The target was the molybdopterin synthase sulfur carrier subunit.

Target sequence: MIKILFFAQVRELIETDSLSLPADYATVEEVRQALCQRGARWELALEAGKLLAAVNQSLVELTHPLQDGDEVAFFPPVTGG

Starting minibinder sequence: GDEESEESIEAARQLARIFIGDARDEFKKGKVKQAKRYAKFFIKFAKQYGIKSKDILKDIAEDILDEDDEDERKLLTIVKKLIDKQ

The two are predicted to dock like this:
Amino acid sequence: MIKILFFAQVRELIETDSLSLPADYATVEEVRQALCQRGARWELALEAGKLLAAVNQSLVELTHPLQDGDEVAFFPPVTGG
Amino acid sequence: GDEESEESIEAARQLARIFIGDARDEFKKGKVKQAKRYAKFFIKFAKQYGIKSKDILKDIAEDILDEDDEDERKLLTIVKKLIDKQ
């Protein structure tokens, strides 16, 4: 199992603070894509260019690999570009 | 301390709005353990964005939490203790 945490505007848009998924995803991006299938609010909240991710409290790129027992956090960007 | 860039301080403020904000929501629901966990995300990610000063972290947390609200005052005390332990 992997645990997914959502914060701030992401959490608010999808009305969900956490969920658990099977450890069947190779990367954070695969999780993001799977969650986007849930509906338009998920697609908006998890838009790749407007999202930061962490795995086990370390900031990562969406290409970062996942393992069983990992904790993924999704939250809004903190620096403008 | 005085070496932190304006960009790093602004990133830390945004992190506080995210994680201290959500910690406050959980704390007001009585989920103290969850609130502490979210506060630790703020501290860890702010350090990853270049904030070294505990005083800057405390000042940022003070800007998010309302000391006139009893629950938020209690949470601020907890956050300051967590910062001191890091």

All structures and effects on binding described here were computational predictions, not measurements.

## Variant 1: F19V+E26Y

F19V+E26Y was predicted to be strongly unfavorable for binding. In the starting binder's first helix, F19 lay against target F7 and F75, while E26 formed a salt bridge with target R11 near the like-charged target D17. The variant could not be placed reliably on the target. Shrinking the aromatic side chain, removing the charge, or both could have been responsible. The starting design remained the current lead.

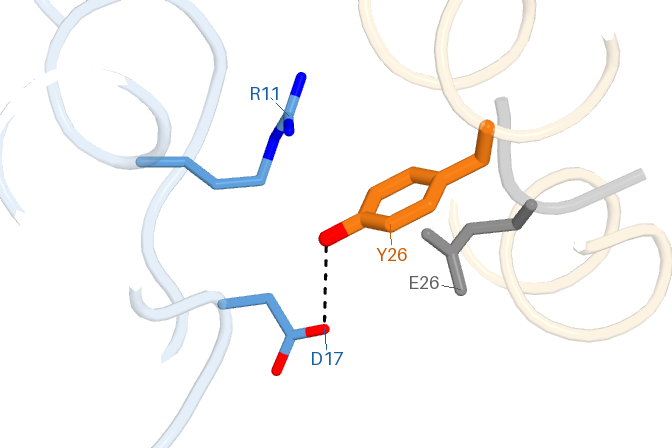
E26Y is shown with target R11 and D17, with the old side chain gray, the new one orange and target residues blue. Throughout, dashed lines are the polar contacts of just the one model drawn; the discussion ignores those that don't recur across predictions.

## Variant 2: Q34K

Q34K made the binder stickier toward the target in the model. Q34, in the binder's second helix, had no consistent partner, whereas lysine formed a salt bridge with target D17. The new positive charge also sat near target R11, but the attraction apparently outweighed that repulsion. Q34K was carried forward.

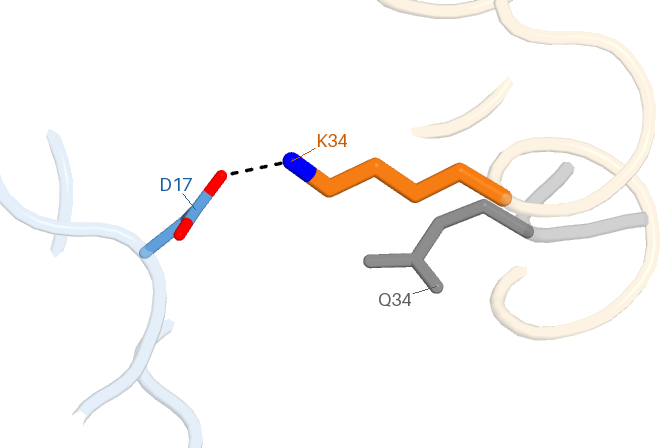
Q34K is shown with target D17.

## Variant 3: E7A

The E7A mutant looked like a wash for predicted binding. E7, early in the binder's first helix, only grazed G80 in the target's C-terminal tail. Alanine sat more snugly against that glycine, but such small residues probably buried too little surface to matter. The current lead kept E7.

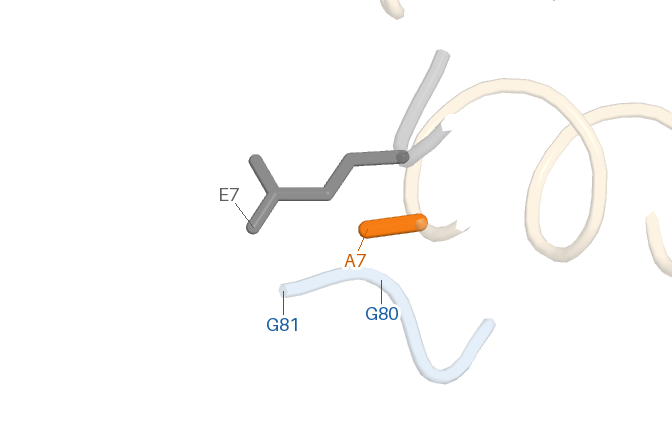
E7A is shown with target G80 and G81.

## Variant 4: I18M+Y38Q

Next to the current lead, I18M+Y38Q was predicted to bind far worse. I18, in the binder's first helix, had nestled among target A8, F75 and P76, and Y38, in the second, had rested on target F7. No dependable bound arrangement emerged for the variant. Flexible methionine may have fitted less well than branched isoleucine, and glutamine lacked tyrosine's aromatic face, but their effects could not be separated. Neither mutation was kept.

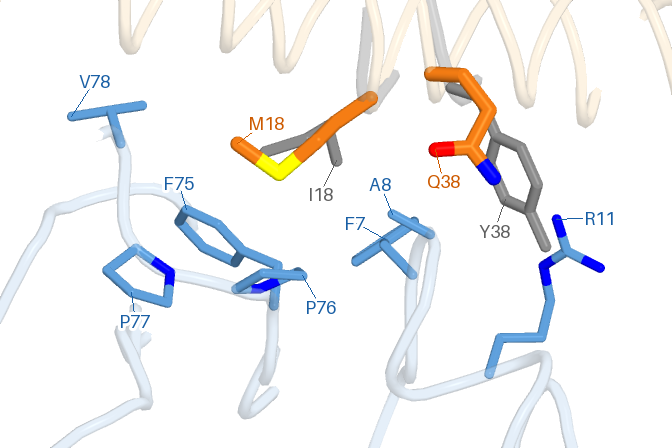
I18M+Y38Q is shown with target F7, A8, R11, F75, P76, P77 and V78.

## Variant 5: E7T+K44N

E7T+K44N was computed to be favorable for binding. Threonine settled against target G80, which glutamate had only brushed. In the binder's second helix, K44 had leaned on target Q57 and hydrogen-bonded to it, while the shorter asparagine bonded to that residue's backbone. A compact polar side chain may have suited this spot, although the pair did not reveal which mutation helped. Both entered the current lead.

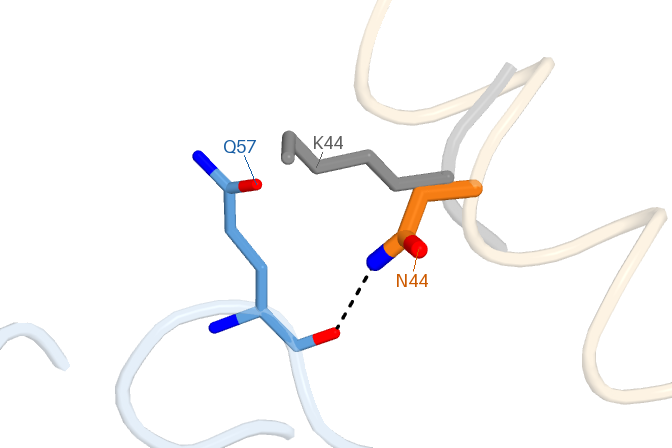
K44N is shown with target Q57.

## Variant 6: F45L

F45L rendered the modelled binder stickier toward the target. F45, in the binder's second helix, had contacted target A54, Q57, L59 and F75, and leucine retained only L59 and F75. Nearby, binder F41 gained contact with target A73 and binder Q48 with target S58, while farther off, binder Q14 lost its packing against target T79. The smaller hydrophobic side chain may have let its neighbors seat more closely. F45L was carried forward.

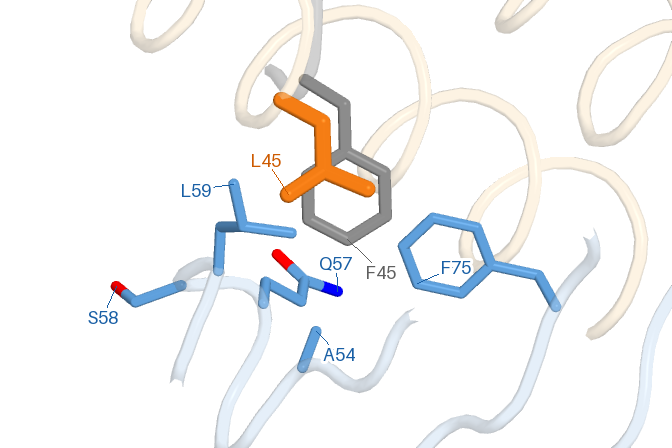
F45L is shown with target A54, Q57, S58, L59 and F75.

## Variant 7: T7N

In the prediction, the T7N mutant looked like neither a gain nor a loss. Binder T7 lay against target G80 and G81, whereas asparagine merely skimmed them, and binder Q14 again rested against target T79. These shifts along the tail may have canceled out or simply mattered little. T7 stayed.

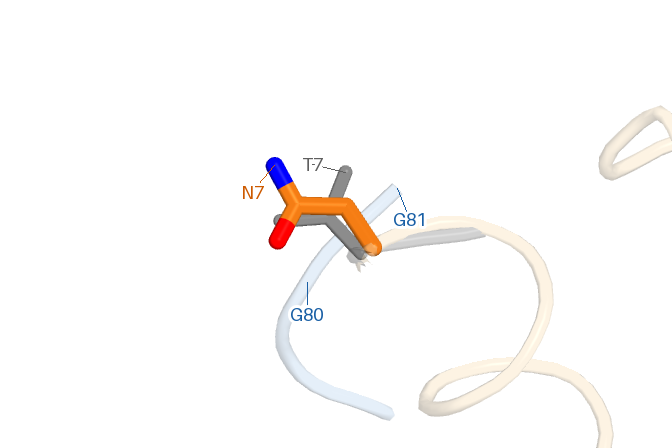
T7N is shown with target G80 and G81.

## Variant 8: K34R+R37K

Compared with the current lead, K34R+R37K bound worse in the model. Both second-helix positions kept their salt bridges, 34 with target D17 and 37 with target E71. However, binder K37 placed its charge close to target K3. That repulsion, or altered geometry at either bridge, could explain the loss, so preserving charge did not guarantee a harmless swap. Both mutations were dropped.

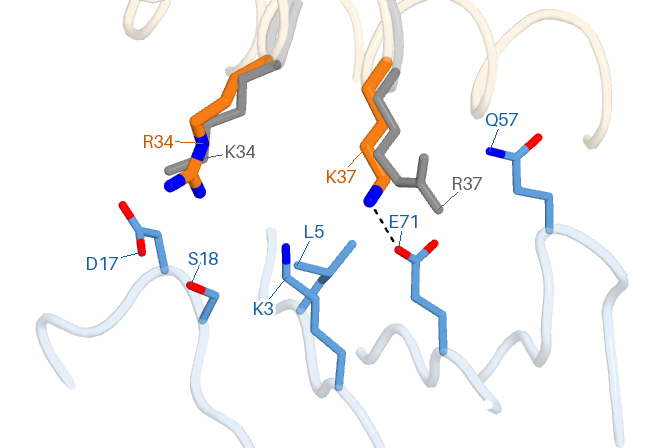
K34R+R37K is shown with target K3, L5, D17, S18, Q57 and E71.

## Variant 9: Y38M

Y38M was unfavorable for predicted binding. Both tyrosine and methionine reached from the binder's second helix to target F7, so the contacts alone did not explain the loss. A flat, rigid ring plausibly matched that phenylalanine better than a flexible chain did. The current lead retained Y38.

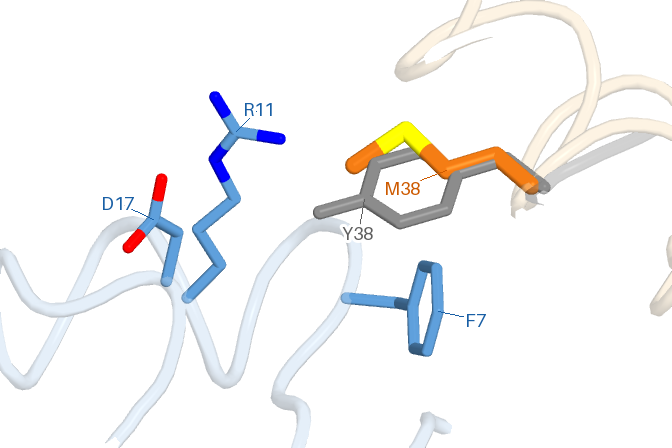
Y38M is shown with target F7, R11 and D17.

## Variant 10: T7A

T7A left the binder no more or less sticky in the calculation. Threonine had touched both target G80 and G81, while alanine kept only G80. Contact with the target's terminal glycine therefore seemed dispensable. The current lead was unchanged.

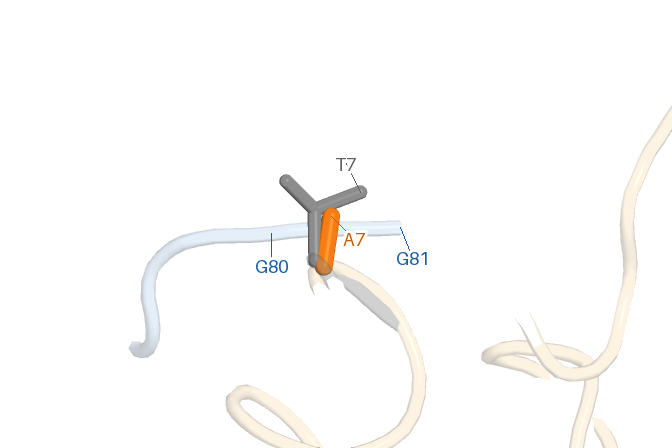
T7A is shown with target G80 and G81.

## Variant 11: F19Y

The F19Y mutant looked like a large step backward for predicted binding. Binder F19 had sat against target F7 and F75, and with tyrosine the model found no convincing complex. Since tyrosine adds only a hydroxyl, this hydrophobic site probably lacked either room or a hydrogen-bond partner for it. F19 was retained.

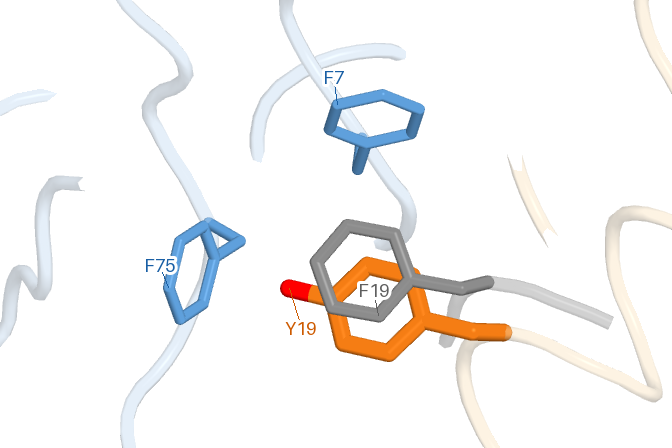
F19Y is shown with target F7 and F75.

## Variant 12: L45K

Relative to the current lead, L45K was expected to bind far worse. Binder L45 had covered target L59 and F75, and the lysine variant had no trustworthy placement. Burying a charge against those nonpolar residues would likely be costly. Together with F45L, this suggested that the site preferred a moderately sized hydrophobic side chain. L45 stayed.

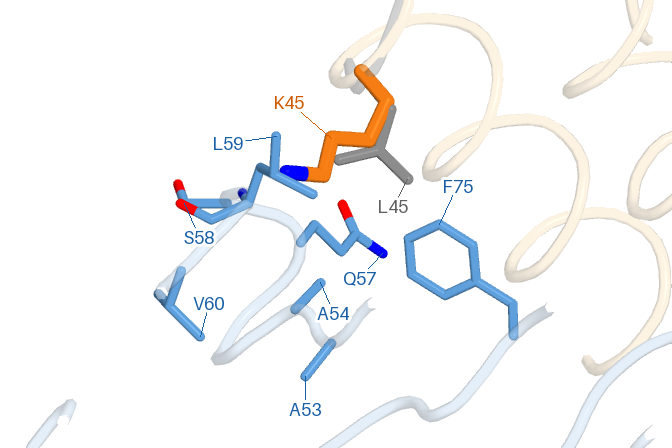
L45K, overlaid on the earlier design's pose, is shown with target A53, A54, Q57, S58, L59, V60 and F75.

## Variant 13: F41R

F41R was predicted to be highly unfavorable for binding. From the binder's second helix, F41 had spanned target L5, F7, Q57, E71 and A73, a patch formed mostly by strands. With arginine, the binding arrangement became uncertain. Although target E71 offered an opposite charge, arginine probably could not replace the ring against the nonpolar part of this patch. F41 was kept.

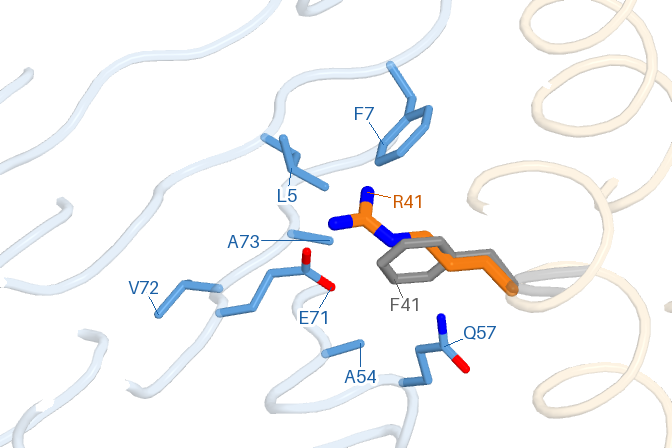
F41R, overlaid on the earlier design's pose, is shown with target L5, F7, A54, Q57, E71, V72 and A73.

## Variant 14: Q48Y

Q48Y made the binder less sticky in the model. Q48, in the binder's second helix, had hydrogen-bonded to the backbone of target Q57 and L59 while resting on S58. Tyrosine simply lay against target L59, and binder Q14 gained packing against target T79. These contacts apparently did not repay the loss of the amide's hydrogen bonds to the loop. Q48 remained.

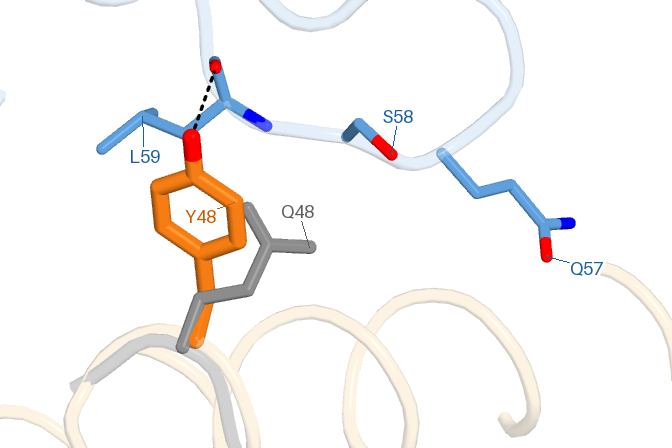
Q48Y is shown with target Q57, S58 and L59.

## Variant 15: T7H

The T7H mutant looked like a wash in the prediction. Histidine traded threonine's contacts with target G80 and G81 for glancing ones with T79 and G80, and binder Q14 settled against target T79. The position again seemed indifferent to side-chain chemistry, and the current lead kept T7.

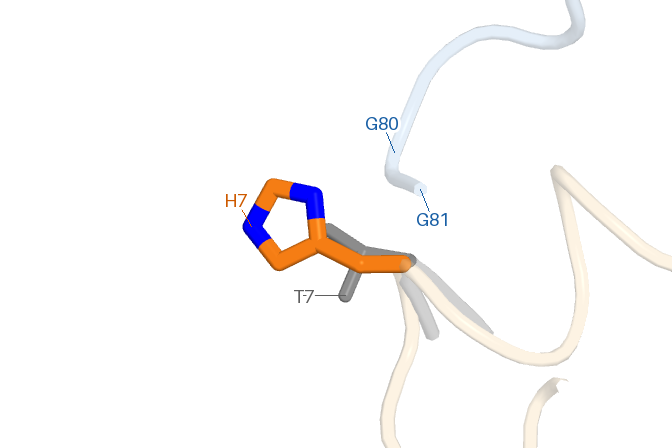
T7H is shown with target G80 and G81.

## Variant 16: S8A

Next to the current lead, S8A was predicted to bind about equally well. S8, in the binder's first helix, had only brushed target G81, and alanine made no lasting contact. The serine hydroxyl seemingly contributed little at this edge of the interface. The mutation was not adopted.

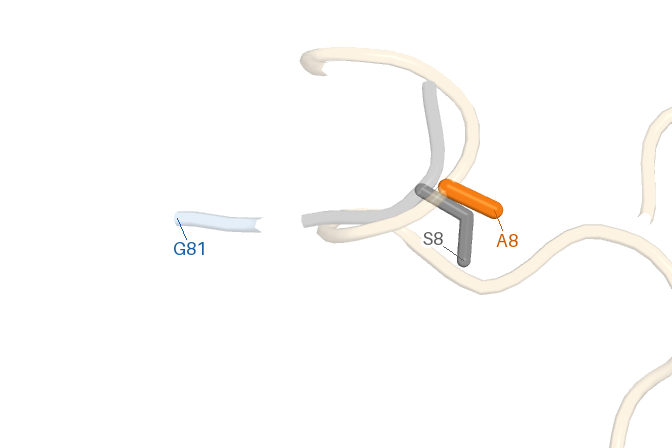
S8A is shown with target G81.

## What the target wants from a binder

The best design carried E7T+Q34K+K44N+F45L and was predicted to bind far better than the starting design, with a confidently modelled interface.

Final sequence: GDEESETSIEAARQLARIFIGDARDEFKKGKVKKAKRYAKFFINLAKQYGIKSKDILKDIAEDILDEDDEDERKLLTIVKKLIDKQ

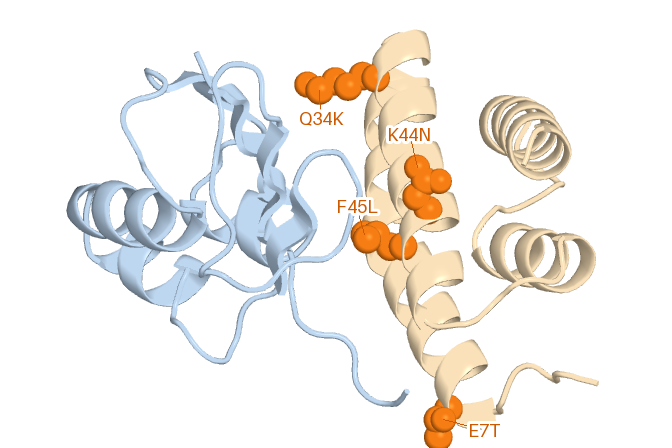
The whole final complex is shown with the target pale blue, the binder pale orange and the side chains of E7T+Q34K+K44N+F45L as orange spheres.

The predictions favored a closely fitted hydrophobic center over target F7 and F75, with phenylalanine at binder positions 19 and 41, tyrosine at 38 and leucine at 45. Binder I18 also belonged to this center, though it was never changed alone. Binder Q14, L15 and Y49 covered target V78 but were not tested.

Around that center, the predictions favored complementary charges and neutral amides. Binder K34 paired with target D17, and binder R37 with target E71. Binder D22 and E26 both paired with target R11, though their individual contributions were not isolated. Binder N44 and Q48 hydrogen-bonded to the target loop spanning Q57 to L59. Single mutations at binder positions 7 and 8, beside the target's glycine tail, made little difference, which suggested that K44N supplied the gain from E7T+K44N.

The changes to avoid, by these predictions, were above all a positive charge at binder position 41 or 45 and an added hydroxyl at 19. Methionine at 38, tyrosine at 48 and the combined exchange of lysine and arginine at 34 and 37 were also disfavored.